Interviewer: The target is an Enterococcus phosphoglycerate mutase (2,3-diphosphoglycerate-dependent): MLYVARHGETEWNRKGIISGKSDIALSEIGYRQAALLAEEVAALEVPISKIIHSPLERAQETARIVGEKNLVPLTVDERLIELDYGDYDGTSDEQEGYLKIRTQFAVRYPNGESLMDVYARIVPLLEQLEQDSDNTYLLVCHNSVIRAIKNYFEPLENEEVFSYRTPNAKLIAFDWKKIKAINKSA

The starting binder is a 68-residue minibinder: MEDIDDLSDEELEIVIKILKGEVDVFDEDMFKAMHYANEAFNEIRRAIRQYGNVTLDDVIEELEKRLK

Predicted complex (target, then binder):
Amino acid sequence: MLYVARHGETEWNRKGIISGKSDIALSEIGYRQAALLAEEVAALEVPISKIIHSPLERAQETARIVGEKNLVPLTVDERLIELDYGDYDGTSDEQEGYLKIRTQFAVRYPNGESLMDVYARIVPLLEQLEQDSDNTYLLVCHNSVIRAIKNYFEPLENEEVFSYRTPNAKLIAFDWKKIKAINKSA
Amino acid sequence: MEDIDDLSDEELEIVIKILKGEVDVFDEDMFKAMHYANEAFNEIRRAIRQYGNVTLDDVIEELEKRLK
Repeated sequence: MLYVARHGETEWNRKGIISGKSDIALSEIGYRQAALLAEEVAALEVPISKIIHSPLERAQETARIVGEKNLVPLTVDERLIELDYGDYDGTSDEQEGYLKIRTQFAVRYPNGESLMDVYARIVPLLEQLEQDSDNTYLLVCHNSVIRAIKNYFEPLENEEVFSYRTPNAKLIAFDWKKIKAINKSA
Repeated sequence: MEDIDDLSDEELEIVIKILKGEVDVFDEDMFKAMHYANEAFNEIRRAIRQYGNVTLDDVIEELEKRLK
């Protein structure tokens, strides 16, 4: 099993402001969500043995709260950083350009990344973790990164990928034994 | 296979431009081209997973070498 969680809520999440590489802190609700996530982790029959988190403060603080309660060591991996929304970072999530790009797996945001860029940088991490049978990992990261992780386990078409929703600070499980085979074009 | 090798030079140029983020998403013709090339993008995504250690820029560079 691989476990993942999106960071707790931030003020920008609540206000509908696009958060990429901008280093926005957890809200008061975000801290409470992280504490609830820590309880979910504590209730697992097979305990988490290592936590890996994004370098952004919101993910680091969520991971710290979970790790302290459960006595789990933390490491950072830069590849878990959120999709770089480039020029759209810090702007409204109702912006028409954002709405057009966010449904396109292959389209980079201006001066930023695409979901395909995110997918490419996380694949080698997932392969390393899949080969490490001695540990059960929790990844604390971001919405777009979790969509890319979902795509590693179940390659989905654009609409299906973008309809996949990740609530803040909820424990999500992926089964290494249920990775779908890579199908070549006919 | 319906892969990148089946694309015309014009279609391949469009795919490369999209991957590089050199698109105007408000251009209706460009937006339609994105849907037309969907299978090429699926093939690229599968290749990234299969090879396991390539960046999107690596893929773009390889595609540019094929363009004549």

Where do they meet?

Designer: The binder's second helix lies against target F105, A106, M116, Y119 and A120, extending toward Y152 and I182. A binder loop covers target K100 and I101, and the third helix meets M116, D117 and R108. Residues we mention above 68 are always the target's. All structures and outcomes here are computed, not measured.

Interviewer: Each step modifies the best design so far, the parent. Is I44V with L56R and D57E a predicted upgrade or downgrade?

Designer: A large downgrade, with no reliable bound structure. In the parent, I44 and L56 lie against target M116, and D57 forms a salt bridge with R108. Valine shortens a hydrophobic contact, arginine brings charge near R108, and glutamate lengthens the bridge; any could contribute.

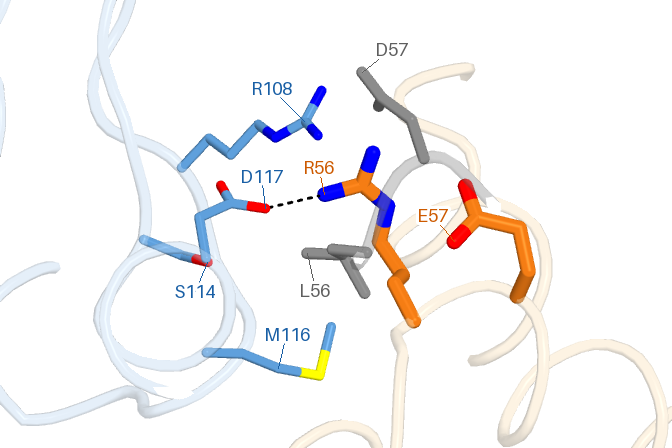
L56R and D57E near target R108, M116 and D117, with old side chains gray, new ones orange and target residues blue. The close-ups each come from a single predicted structure, whose polar contacts are dashed; the discussion ignores those that don't recur across predictions.

Interviewer: After F26Y, R46K and G52S, does predicted binding go down?

Designer: Yes, it does. The loop's ring keeps target E96 but loses G97 and K100. K46 still touches I182, without arginine's hydrogen bond to the N183 backbone, and S52 makes no lasting contact. New hydrogen bonds from binder N38 apparently don't compensate.

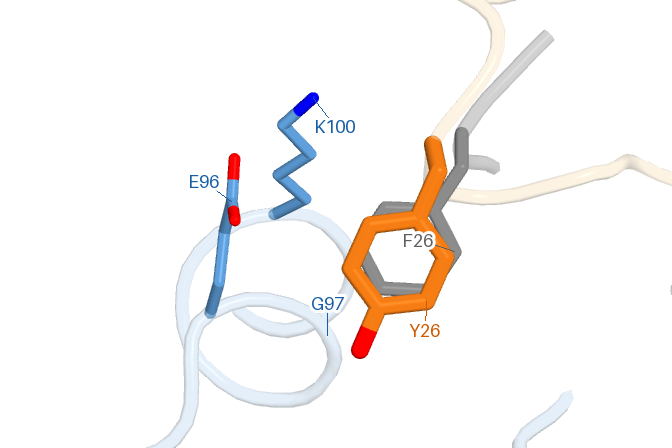
F26Y beside target E96, G97 and K100.

Interviewer: Is T55F modelled to bind more tightly than the parent?

Designer: No, far less tightly, and it finds no dependable placement. Loop residue T55 only grazes target A120. A ring may not fit there, or threonine may help start the third helix.

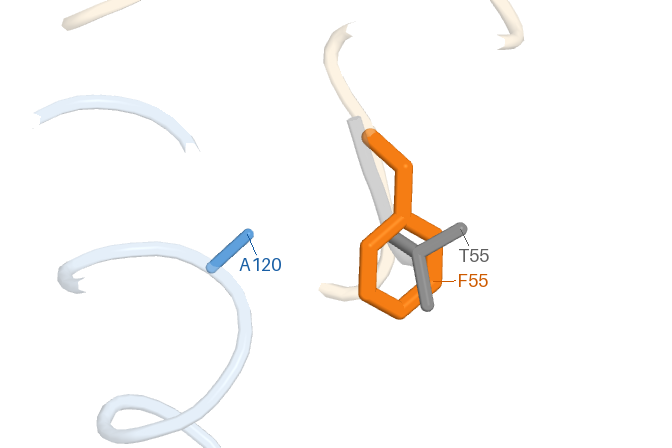
T55F beside target A120.

Interviewer: Which way do M1W, E2H and E43Y push predicted binding?

Designer: Downward. None of these positions holds the target before or after, and binder F41 even gains contact with M116, so the contacts don't explain it.

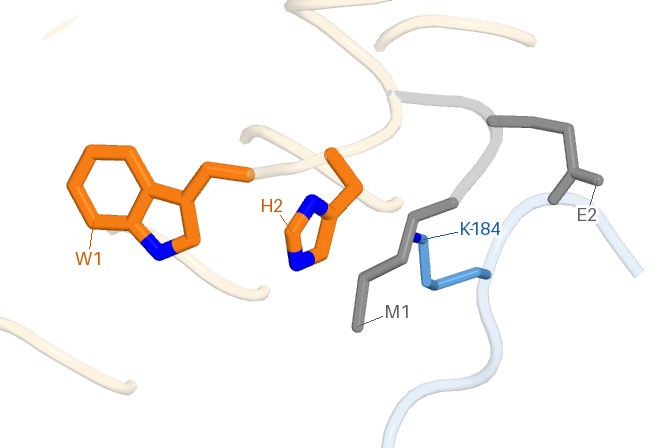
M1W and E2H with target K184, the old binder overlaid on the new pose.

Interviewer: Do V23H, V25K and Q50S make a predicted upgrade or downgrade?

Designer: A large downgrade, leaving no trustworthy complex. V23 and Q50 have little or no target contact, but V25 rests against K100 and I101. Replacing it with a positive charge beside the target's lysine is a plausible cause, though not isolated.

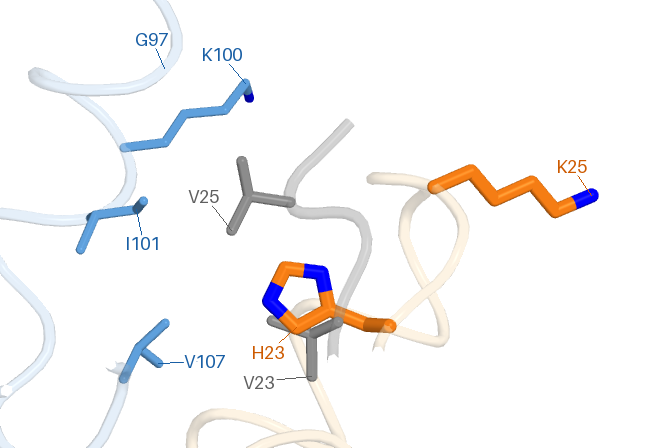
V25K and V23H near target K100, I101 and V107, overlaid on the parent's pose.

Interviewer: Does modelled binding fall with I44W?

Designer: Yes, sharply. The second helix's isoleucine touches target M116, whereas tryptophan lies against Y119 and A120. Binder I48 loses A120, and R46 loses its hydrogen bond. The bulky ring seems to displace its neighbours.

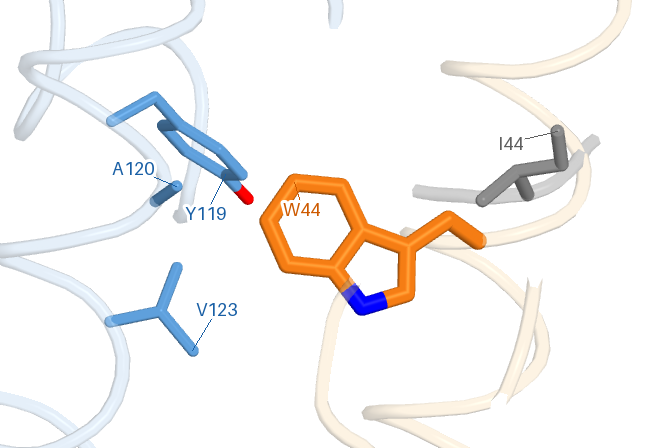
I44W near target Y119, A120 and V123, the old binder overlaid on the new pose.

Interviewer: Is R45F expected to hold the target more tightly?

Designer: No, much less tightly. This second-helix arginine contacts target F105 and Y119 and hydrogen-bonds to the L156 backbone. Phenylalanine keeps only F105, and R46's hydrogen bond goes too. Despite new contacts from the first helix, the site seems to need arginine's reach and polar tip.

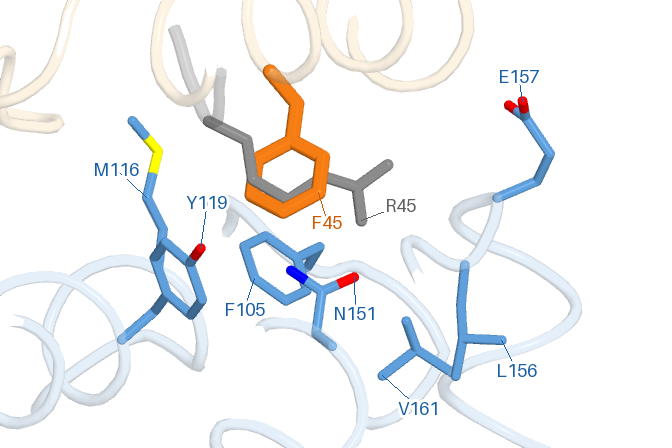
R45F among target F105, Y119 and L156.

Interviewer: Where do R46V, R49L and D57W send predicted binding?

Designer: Far downward, with no convincing bound arrangement. These side chains can't make R46's hydrogen bond to the target's N183 backbone, R49's to the Y152 and K180 backbones, or D57's salt bridge. This step can't apportion the loss.

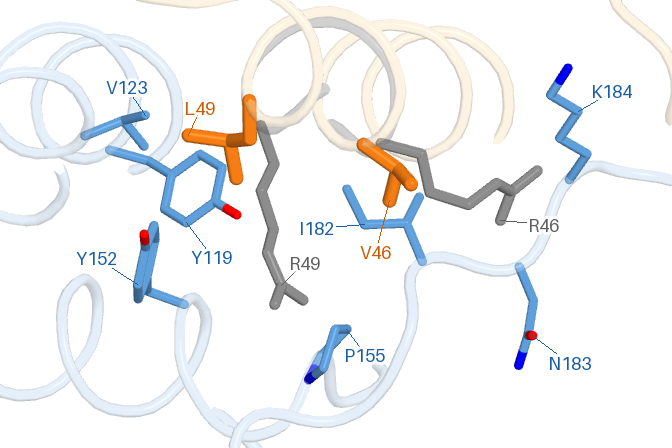
R49L and R46V near target Y152, I182 and N183, overlaid on the parent's pose.

Interviewer: And D57W alone: a computed upgrade or downgrade?

Designer: A large downgrade, again without a reliable complex. Trading the third helix's carboxylate for a bulky neutral ring beside target R108 is enough by itself. The previous step therefore says little about positions 46 and 49.

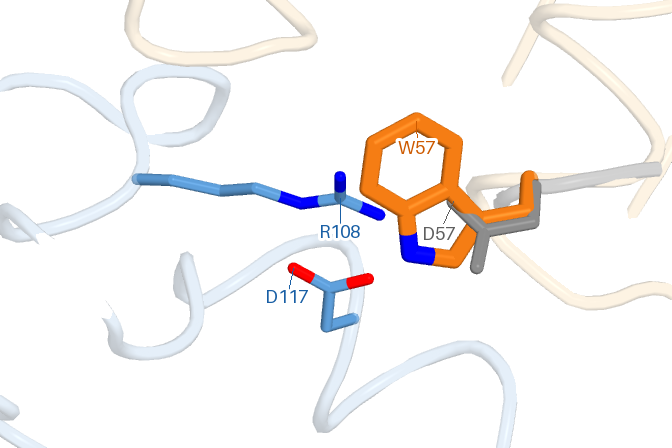
D57W near target R108 and D117, overlaid on the parent's pose.

Interviewer: With M34I, E39Q and R46L, does predicted binding drop?

Designer: No, it rises, and this becomes the parent. All are in the second helix. I34 keeps target V107 and adds Q104. Q39 gives up the hydrogen bond to S185, and L46 loses the one to N183, just brushing I182. Those bonds appear dispensable, but no single mutation can take the credit.

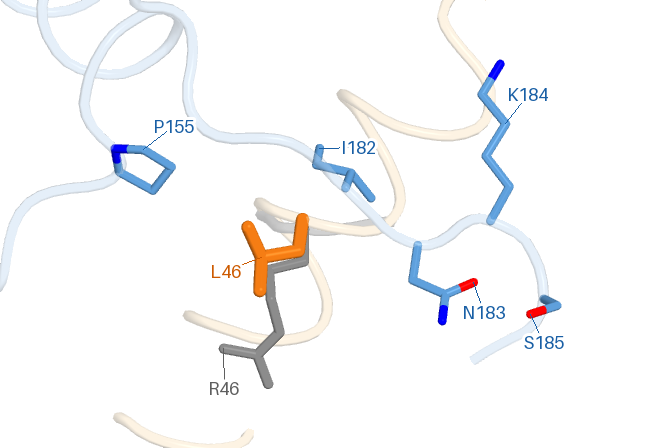
R46L near target I182, N183 and K184.

Interviewer: Do V25A, F26E and I48Y give tighter modelled binding than this parent?

Designer: No, far weaker, with no settled placement. Alanine trims the loop's contact with target K100 and I101, glutamate puts negative charge beside E96, and tyrosine may crowd I48's seat on M116, Y119 and A120. Their effects can't be separated.

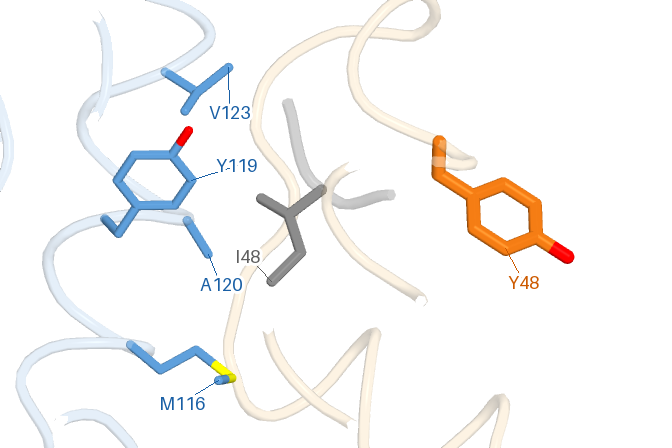
I48Y near target M116, Y119 and A120, overlaid on the parent's pose.

Interviewer: In which direction do F26Y, I48L and V59A move predicted binding?

Designer: Steeply downward. L48 keeps isoleucine's partners, and position 59 stays off the target. Y26 again loses target G97 and K100, and binder V25 also loses K100. The recurring loop change suggests the hydroxyl fits poorly, though F26Y always comes with other mutations.

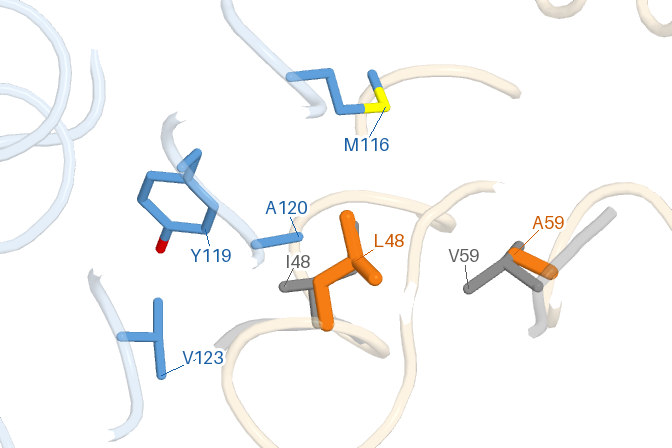
I48L and V59A with target M116, Y119 and A120.

Interviewer: Are K20S, F41W and D57N a predicted upgrade or downgrade?

Designer: A downgrade. S20, in the first helix, gains a backbone hydrogen bond to target R108, while N57 reduces the salt bridge to a hydrogen bond. W41 leaves A106 for F105, M116 and Y119. Binder I48 shifts from M116 to V123, and R49 loses its bond to K180. The new contacts may not repay those losses.

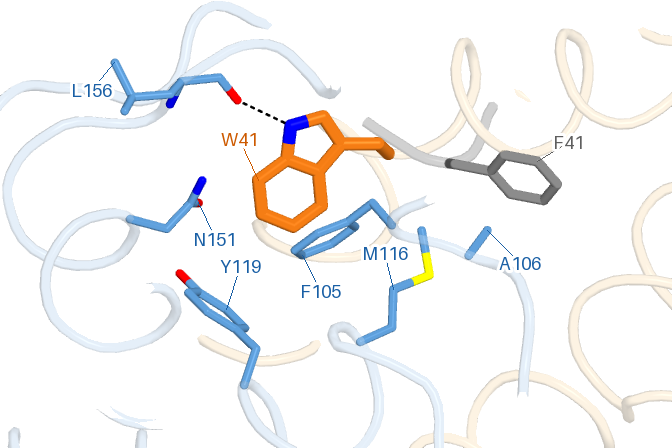
F41W among target F105, A106, M116 and Y119.

Interviewer: Does N38Q lower predicted binding?

Designer: No, it raises it and is carried forward. Asparagine on the second helix only skims target N158, while glutamine hydrogen-bonds to Q104. The extra methylene probably brings the amide within reach.

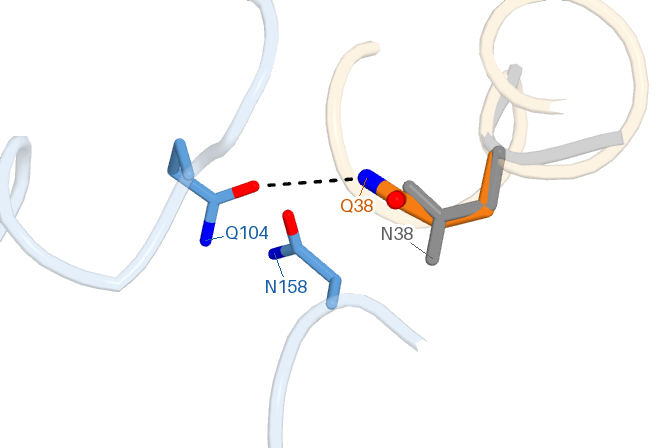
N38Q with target Q104 and N158.

Interviewer: Is the variant with M1L, F41Y and D57L expected to bind more tightly?

Designer: No, much less tightly, without a credible complex. M1 is off the interface, Y41 adds a hydroxyl to the ring that meets target A106, and L57 cannot pair with R108. Losing that salt bridge would fit the D57W result, but tyrosine may contribute.

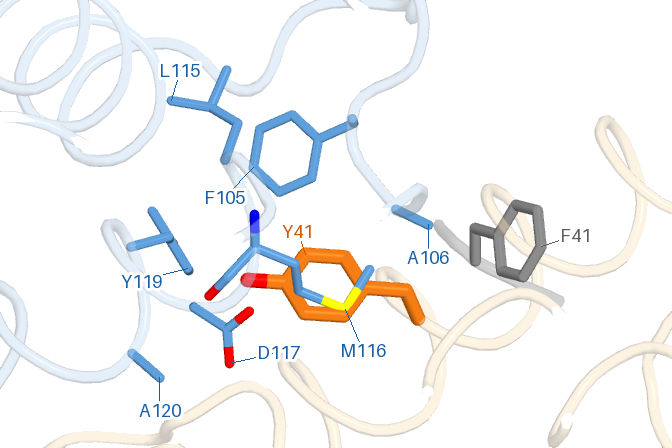
F41Y near target F105, A106 and M116, overlaid on the parent's pose.

Interviewer: Which way does L46Y push computed binding?

Designer: Nowhere much, so the parent stays. Leucine now rests on target I182; tyrosine keeps that and adds K184. This edge position seems to have room for a ring without profiting from it.

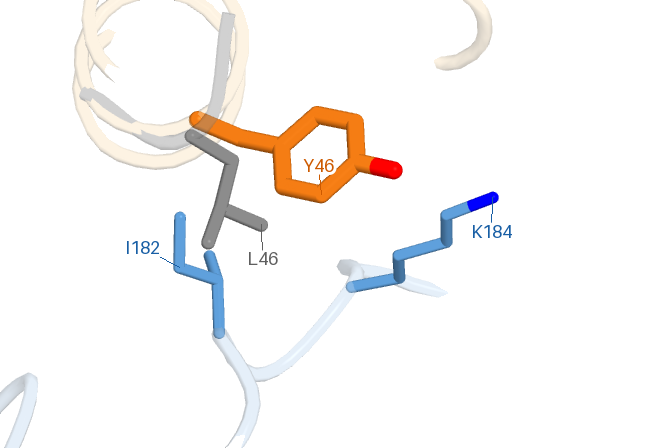
L46Y beside target I182 and K184.

Interviewer: Is L56K a modelled upgrade or downgrade?

Designer: A large downgrade, with no dependable bound structure. The third helix's leucine covers target M116 and D117. Lysine might seem a match for D117, but it replaces a branched hydrophobic group and brings positive charge near R108. Either could also apply to the earlier L56R.

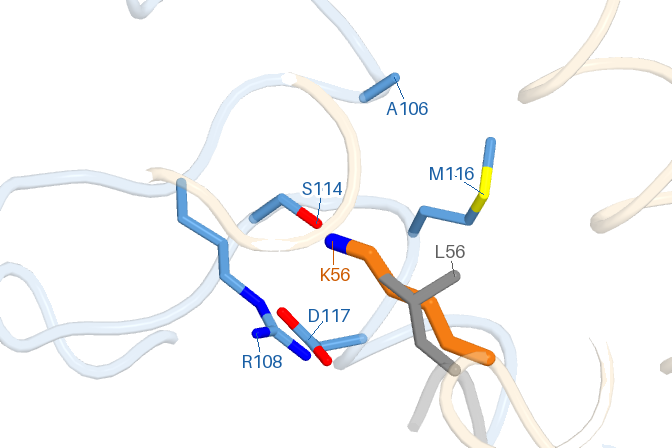
L56K near target R108, M116 and D117, overlaid on the parent's pose.

Interviewer: After F41I, I44W and R45M, does predicted binding decline?

Designer: Yes, greatly, and no reliable complex emerges. I41 removes the ring at target A106, W44 repeats a mutation unfavorable on its own, and M45 cannot donate arginine's hydrogen bond to the L156 backbone. Their shares are unknown.

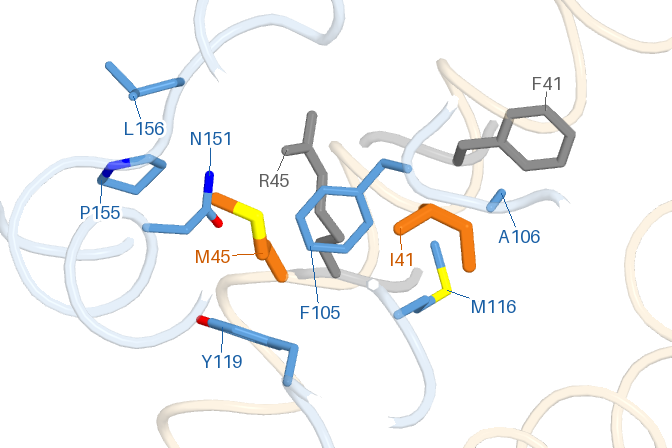
R45M and F41I near target F105, A106 and L156, overlaid on the parent's pose.

Interviewer: Which design comes out best overall?

Designer: The one carrying M34I, N38Q, E39Q and R46L, which is predicted to bind better than the start, with a confidently modelled interface: MEDIDDLSDEELEIVIKILKGEVDVFDEDMFKAIHYAQQAFNEIRLAIRQYGNVTLDDVIEELEKRLK

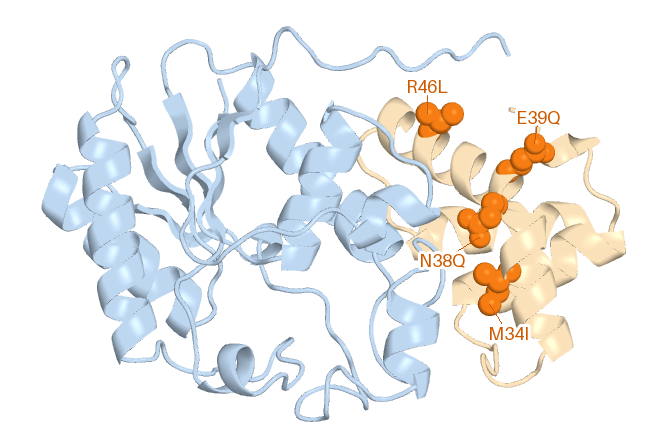
The final complex, target pale blue and binder pale orange, with side chains that differ from the start as orange spheres.

Interviewer: What does this target want from a binder?

Designer: The predictions favor aliphatic side chains of moderate size around target M116, Y119 and A120, supplied by binder I44, I48 and L56. They favor specific polar partners nearby: R45 for the L156 backbone, D57 for R108 and Q38 for Q104.

The best design also has V25 and F26 against target K100, I34 against Q104 and V107, F41 at A106, and R49 along Y119, Y152 and I182, though these positions change only in combinations. Position 46 takes leucine or tyrosine about equally well.

The predictions argue against tryptophan at 44 or 57, phenylalanine at 45 or 55, and lysine at 56. Extra bulk and additional contacts bring no dependable gain here, so the favored approach is to keep the hydrophobic centre intact and adjust side-chain reach at its edge.